Mutating a minibinder against a Streptomyces RidA family protein

An arginine projects from a helix of the target, a RidA family protein from Streptomyces, at a site otherwise made of loops. Its side chain offers a binder a positive charge, hydrogen bond donors and a flat face to lie against.

The target sequence is: MTSDAVRRIQSGSPWEESFGFARAVAAGDRVLVAGTTSFKGSVLYGEGDPYEQAKVAFTSAIEAIGEFGLGVESVIRTRMHLAHLRDIDEAGRAHKELFDSVRPVTTLLVVEGFVDPRVLVSVELEAFRGAVNS

The starting minibinder, 93 residues long, is: GLDAFLARLERRLDEYQERAKGESPAVRRGFASKRNELDYLKLLVVRARAAFAADPSEEGRADYDKKMGYVREDAVNLLRKLERYARRVLPGV

Computed backbone of the complex, before any changes:
Amino acid sequence: MTSDAVRRIQSGSPWEESFGFARAVAAGDRVLVAGTTSFKGSVLYGEGDPYEQAKVAFTSAIEAIGEFGLGVESVIRTRMHLAHLRDIDEAGRAHKELFDSVRPVTTLLVVEGFVDPRVLVSVELEAFRGAVNS
Amino acid sequence: GLDAFLARLERRLDEYQERAKGESPAVRRGFASKRNELDYLKLLVVRARAAFAADPSEEGRADYDKKMGYVREDAVNLLRKLERYARRVLPGV
């Protein structure tokens, strides 16, 4: 795969190897980041705290697009998957703090759960290189 | 109360896991996932009770009531999810 086609990064997560997926993929002007929680390695940040989990997860996803030279200003879509409806306001607060100046489109869903029951929030984001022009 | 509800939920899960022994690994993993949720709820009860015992202040009681309320809500939701799943994947449920 050449640099003008598709570029991929891995984070070393066992899930990436086991299921055959990448941490993030850049294809032309578009960068997609895989589902992200507040795990950093084996440590879950913000246990019992959906606001902190969302903040850490999104920050990690933004760092991933940084590998392609993009920042938060390039984010055009976010998705939030929550384990519990009661956490919607806290997840929304985290999202507003990070993205209010950018205003990506978003989808928020309440899901049946996650493999690790301590996970309250999983996020995705998509960035576009041209999003910051005038 | 909550202890009795969690015990009933566990018995229900035990019954379904027994019936699932003849089913695919994927079906069995689905019930194992719900077992993990139940075990975590039980752990949260233990943690909440210990925290309240260590800080029985007005703030400690408010925190305890909030946490136990979430556990109750989550336990009810877990039972609903368990029954929906069982109806989908077990014959004759």

Every structure and outcome here reflects a computed view of the interface, and none is a laboratory measurement.

At the start, that arginine, target Arg86, meets Tyr70, Glu73 and Asp74 on the binder's third helix, while binder Lys81 reaches target Glu112. From the binder's second helix, Tyr40 and Arg47 engage target Glu47. Each step mutates the best design so far, called the parent.

The first step is R88E, with which the binder is predicted to bind far less strongly. Binder Arg88, on the third helix, has no steady target contact, and the variant cannot be placed with confidence. Repulsion from target Glu112 is possible, but no lost contact explains the result.

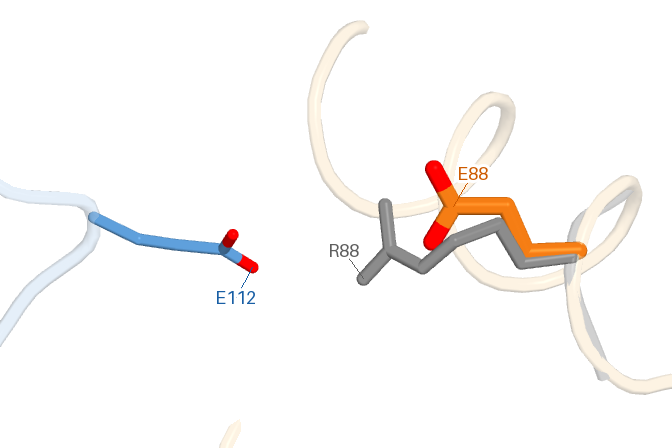
R88E near target Glu112, with the variant laid onto the parent's pose, the old side chain gray, the new one orange and the target blue. Dashes in these pictures mark polar contacts in a single prediction; a bond that most other predictions lack is treated as absent in the text.

The predicted outcome of R29F, L41I, L43D and Y70N together is a large gain in binding. Binder Tyr70 lies against target Arg86, and the smaller Asn70 keeps that contact while adding a hydrogen bond. The other three positions, on the second helix, have no steady contact before or after. This step cannot divide the credit, and all four mutations pass into the new parent.

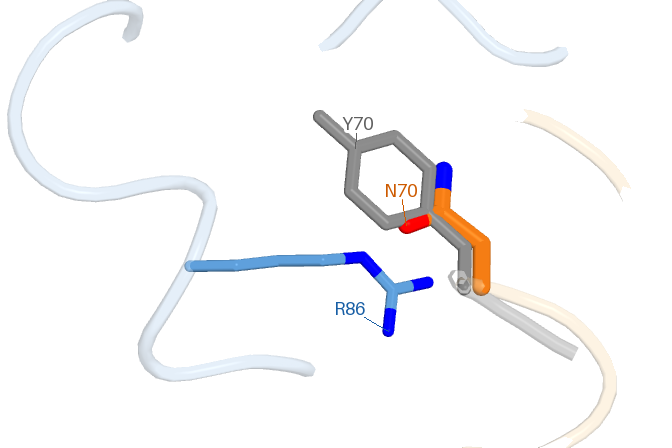
Y70N beside target Arg86.

K81Y, compared with the parent, produces looser predicted binding. Binder Lys81 rests on target Glu112 and donates a hydrogen bond to its backbone. Tyrosine keeps only the packing, so the missing bond, and perhaps the missing positive charge, is the likely cost.

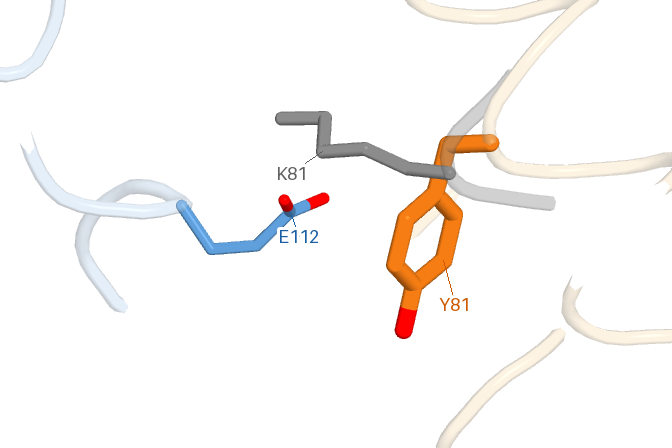
K81Y beside target Glu112.

Against the parent, the N70H variant ranks about equally for predicted binding. Histidine still leans on target Arg86 but lacks the asparagine's hydrogen bond, which suggests that this bond adds little. As with any tie, the parent stays.

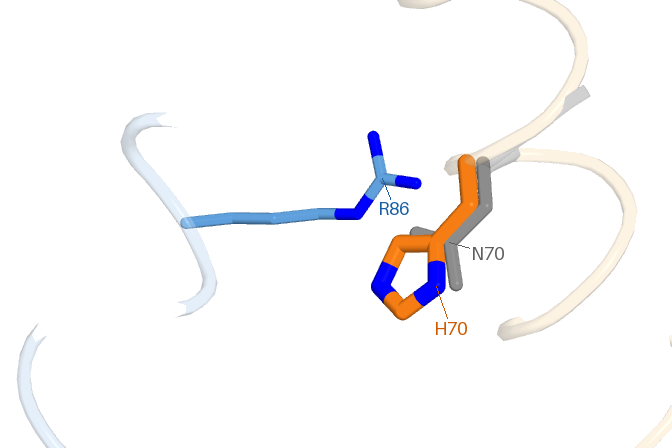
N70H beside target Arg86.

With R84N, modelled affinity is neither clearly raised nor lowered. Binder Arg84, on the third helix, forms a salt bridge with target Glu112, whereas the short, neutral asparagine has no steady contact. The ion pair may gain little over leaving both charges in water.

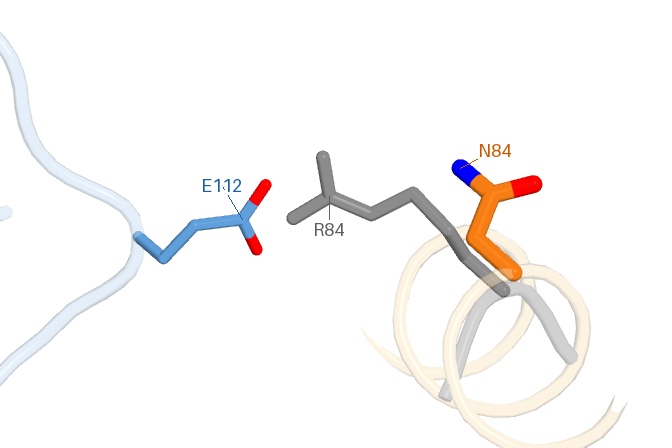
R84N beside target Glu112.

The E58P binder is predicted to perform like the parent. Neither residue at this third-helix position engages the target. Elsewhere, binder Asn70 loses its hydrogen bond to target Arg86, again without evident cost.

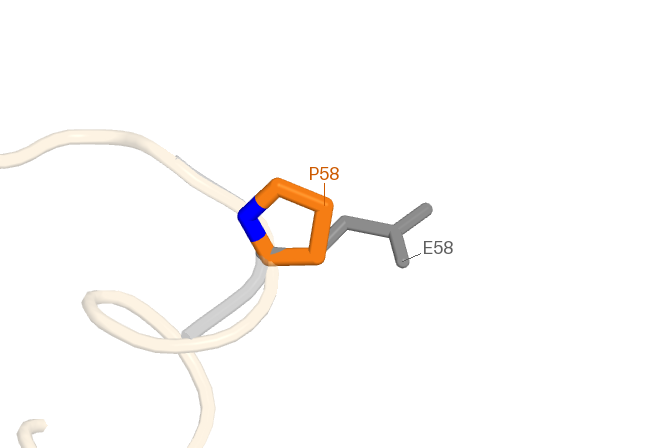
E58P, with no target residue close enough to draw.

If the binder carries S33V, it is expected to bind more strongly. Binder Ser33, on the second helix, has no steady contact, while valine grazes target Phe114 and Val115. A nonpolar side chain plausibly suits this hydrophobic stretch of loop better than a hydroxyl does. The variant becomes the parent, although its Asn70 no longer hydrogen bonds to target Arg86.

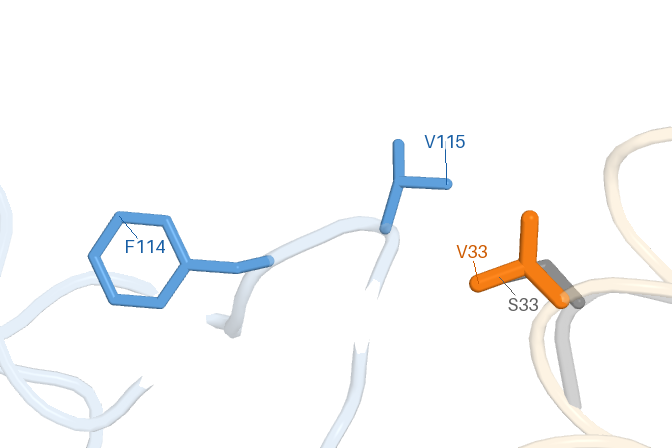
S33V beside target Phe114 and Val115.

The computed outcome of E23L, D39N, L44V and N70H is no real change in binding. The first three, in a binder loop and the second helix, make no steady contacts, and His70 rests on target Arg86 as Asn70 does. The bridge from binder Arg84 to target Glu112 disappears and again seems dispensable.

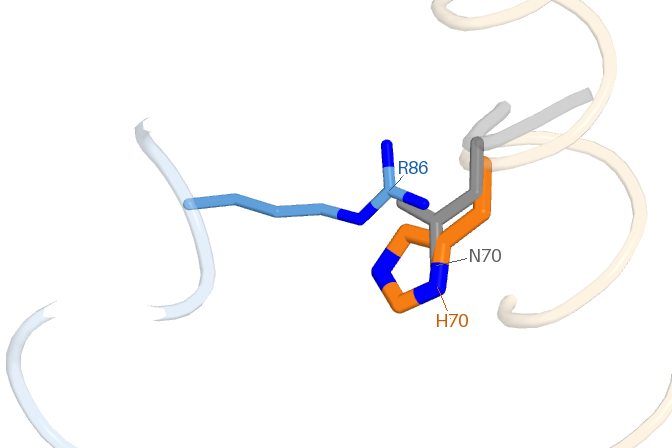
N70H with target Arg86.

V33L, R47Q, E73F and D74E together produce far looser predicted binding. Binder Leu33 settles against target Val115, but three salt bridges vanish. Binder Gln47 gives up target Glu47, Phe73 trades its bridge to target Arg86 for packing against His84 and Arg86, and Glu74 leaves Arg86 for a hydrogen bond to target His84. The combined loss of charge pairing is the probable cause, though no one mutation can be blamed.

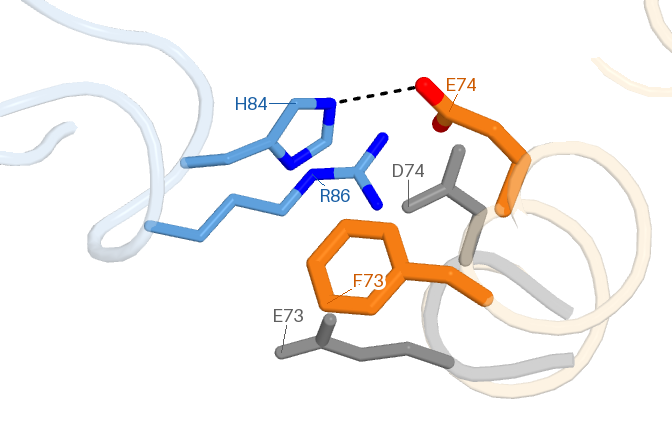
D74E and E73F beside target His84 and Arg86.

The N70D variant ranks level with the parent for predicted binding. Aspartate keeps the packing against target Arg86 and adds a salt bridge. That arginine already pairs with binder Glu73 and Asp74, so a third carboxylate may have little left to offer.

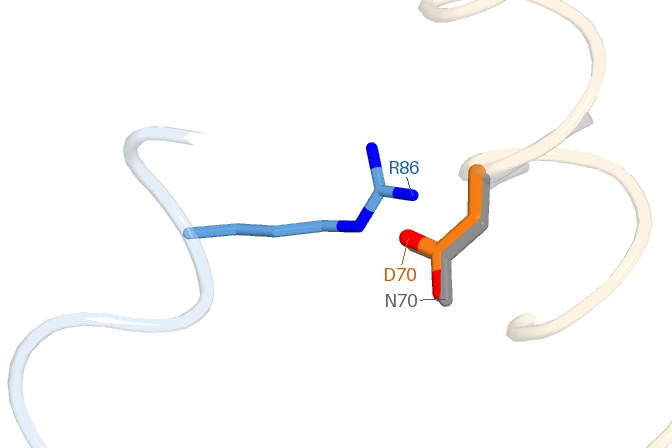
N70D beside target Arg86.

Consider D74N, which leaves modelled affinity about where it was. The salt bridge from binder Asp74 to target Arg86 becomes a hydrogen bond, and binder Asn70 regains its own bond to that arginine. With binder Glu73 still supplying a charge, neutral acceptors appear sufficient.

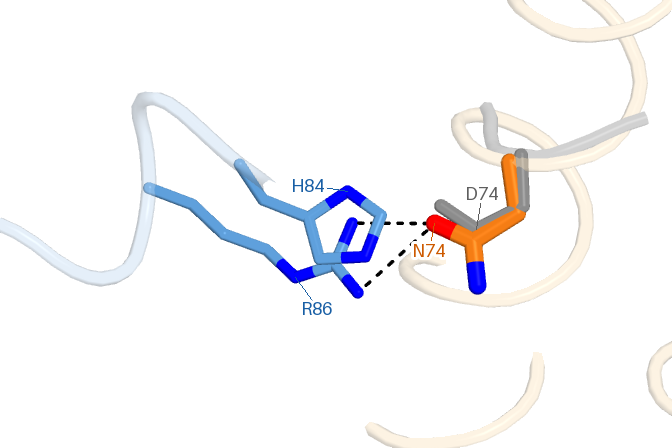
D74N beside target His84 and Arg86.

The Y40F binder is predicted to underperform the parent. Binder Tyr40 lies against target Glu47, Pro117 and Arg118 and hydrogen bonds to Glu47. Phenylalanine keeps Pro117 and Arg118 but loses both contacts with the glutamate. Since the side chains differ only by a hydroxyl, that group's bond probably matters.

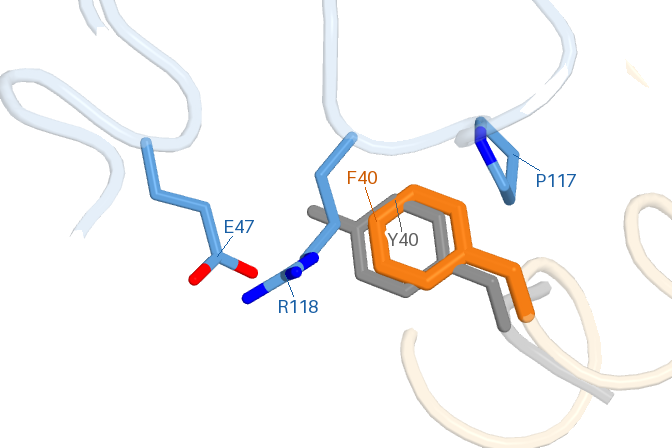
Y40F among target Glu47, Pro117 and Arg118.

Given V33I, D43E, L44Q and N70Y, the binder is expected to bind less strongly. Binder Ile33 brushes target Phe114 and Val115 much as valine does, Glu43 stays out of steady contact, Gln44 just reaches target Glu47, and Tyr70 keeps the packing against target Arg86. These small shifts do not explain the loss. Tyr70 is also on the poorer side of the second step's comparison, but neither step isolates it.

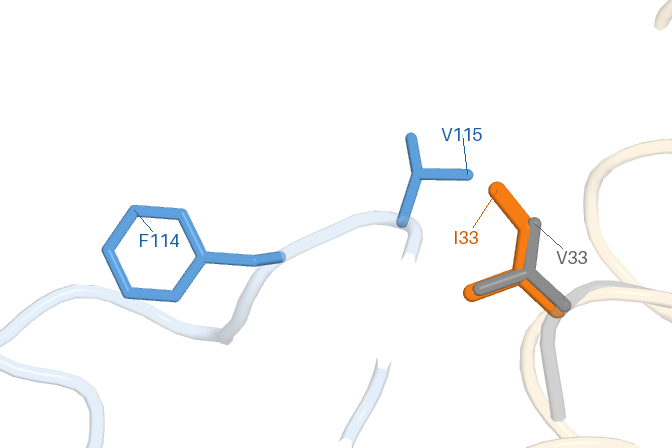
V33I beside target Phe114 and Val115.

F52L, E58P, N70H and D74N bring no real change in computed binding. Binder positions 52 and 58 do not engage the target. His70 maintains the packing against target Arg86 and Asn74 replaces a salt bridge to it with a hydrogen bond, so mutations tolerated singly also seem tolerated together.

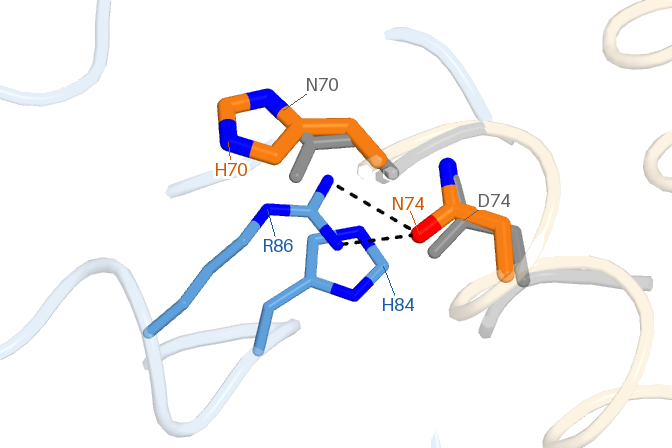
D74N and N70H beside target His84 and Arg86.

The Y40N variant ranks far below the parent for predicted binding. Asparagine retains contact with target Pro117 but loses Glu47 and Arg118. It is probably too short to reach the glutamate, and it lacks the ring's broad packing surface.

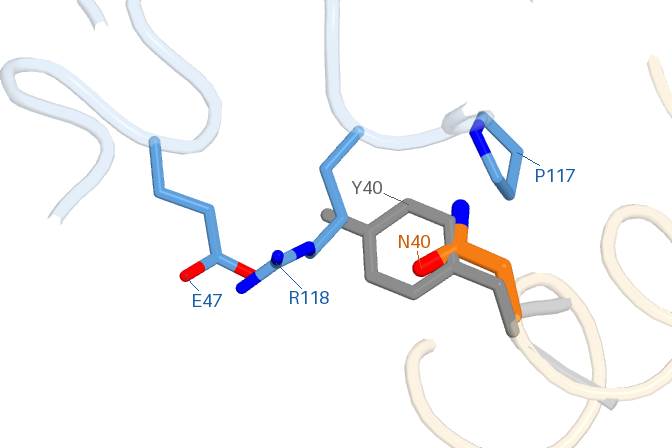
Y40N among target Glu47, Pro117 and Arg118.

With Y40Q, modelled affinity is greatly lowered. Despite its extra methylene, glutamine also keeps only target Pro117 of the tyrosine's three partners. Both amides cost more than phenylalanine, which suggests that the ring and the hydroxyl each contribute.

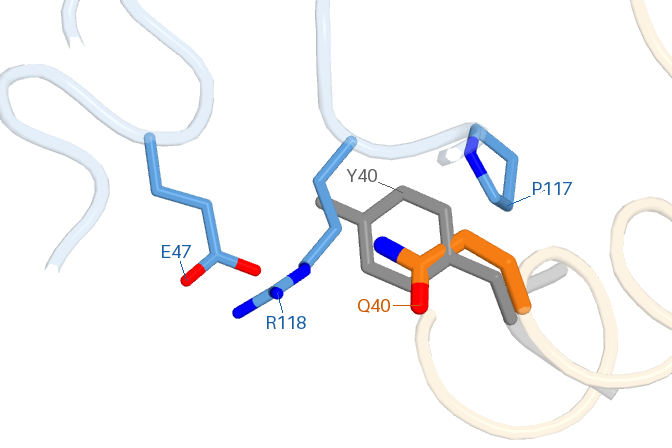
Y40Q among target Glu47, Pro117 and Arg118.

A binder with F29M, D63E, N70H and V76P is predicted to perform like the parent. Binder Phe29 lightly touches target Val115 in this parent, and methionine loses that contact. His70 stays against target Arg86, while positions 63 and 76 on the third helix have no steady partner. Proline usually strains a helix, so its tolerance here deserves caution.

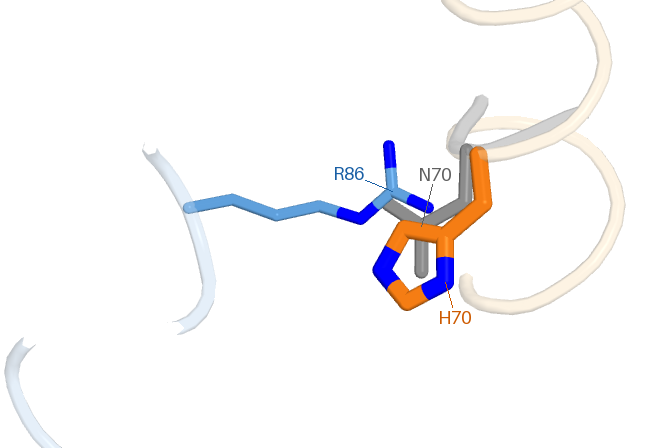
N70H next to target Arg86.

If the binder carries P25A, R35Q, E58P and N70H, it is expected to bind about as strongly. The first three positions lack steady target contacts in either form, and histidine again preserves the packing against target Arg86.

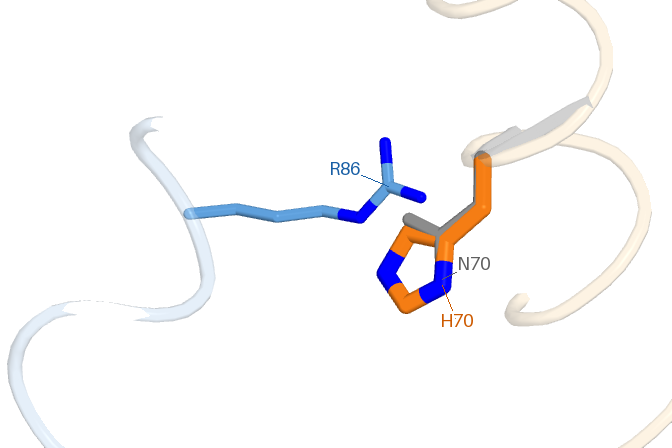
N70H alongside target Arg86.

The predicted outcome of F29R is a loss of binding. Restoring the starting arginine removes the light contact with target Val115, but so does methionine, in a variant that shows no penalty. The likelier cause is therefore a charge near a hydrophobic patch, or an effect on the binder's own fold. The reversal suggests that R29F supplies part of the second step's gain.

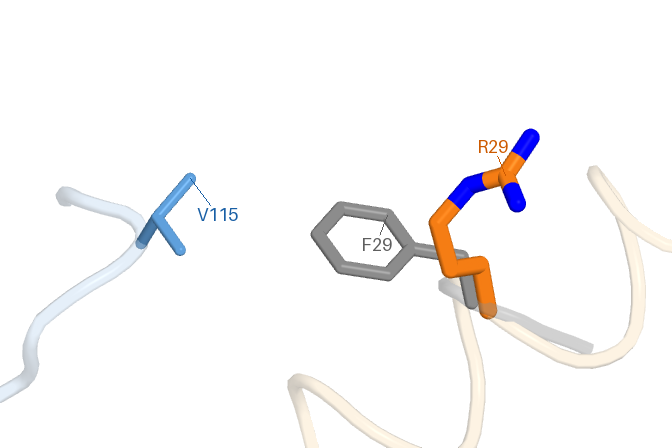
F29R beside target Val115.

The best design overall carries R29F, S33V, L41I, L43D and Y70N. Its interface is modelled with confidence, and its predicted binding is far better than that of the start.

Its sequence is: GLDAFLARLERRLDEYQERAKGESPAVRFGFAVKRNELDYIKDLVVRARAAFAADPSEEGRADYDKKMGNVREDAVNLLRKLERYARRVLPGV

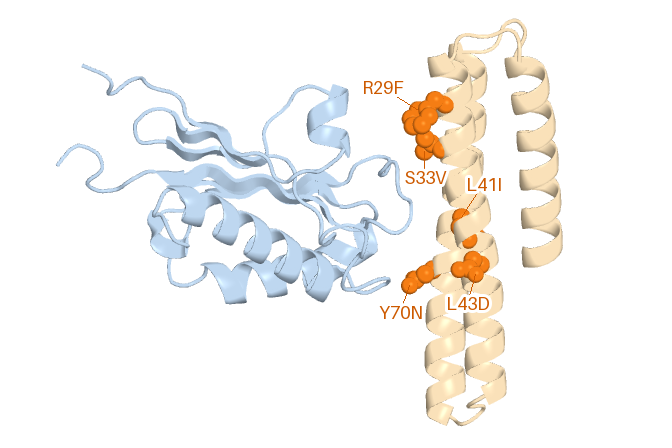
The whole final complex, with the target pale blue, the binder pale orange and side chains that differ from the start as orange spheres.

The predictions favor a tyrosine at binder position 40, with its ring against target Pro117 and Arg118 and its hydroxyl bonded to Glu47, and a lysine at 81 that reaches the backbone of target Glu112. Near target Phe114 and Val115 they favor nonpolar side chains, namely valine at binder position 33 and phenylalanine, or perhaps methionine, at 29. Binder Arg47 and Glu73 are best kept opposite target Glu47 and Arg86, although neither is tested alone. There is more freedom elsewhere around Arg86, where binder position 70 accepts asparagine, histidine or aspartate and 74 accepts aspartate or asparagine, and the salt bridge from binder Arg84 appears optional. The predictions disfavor removing the ring or hydroxyl at binder position 40, placing arginine at 29, tyrosine at 81 or glutamate at 88, and giving up several salt bridges at once.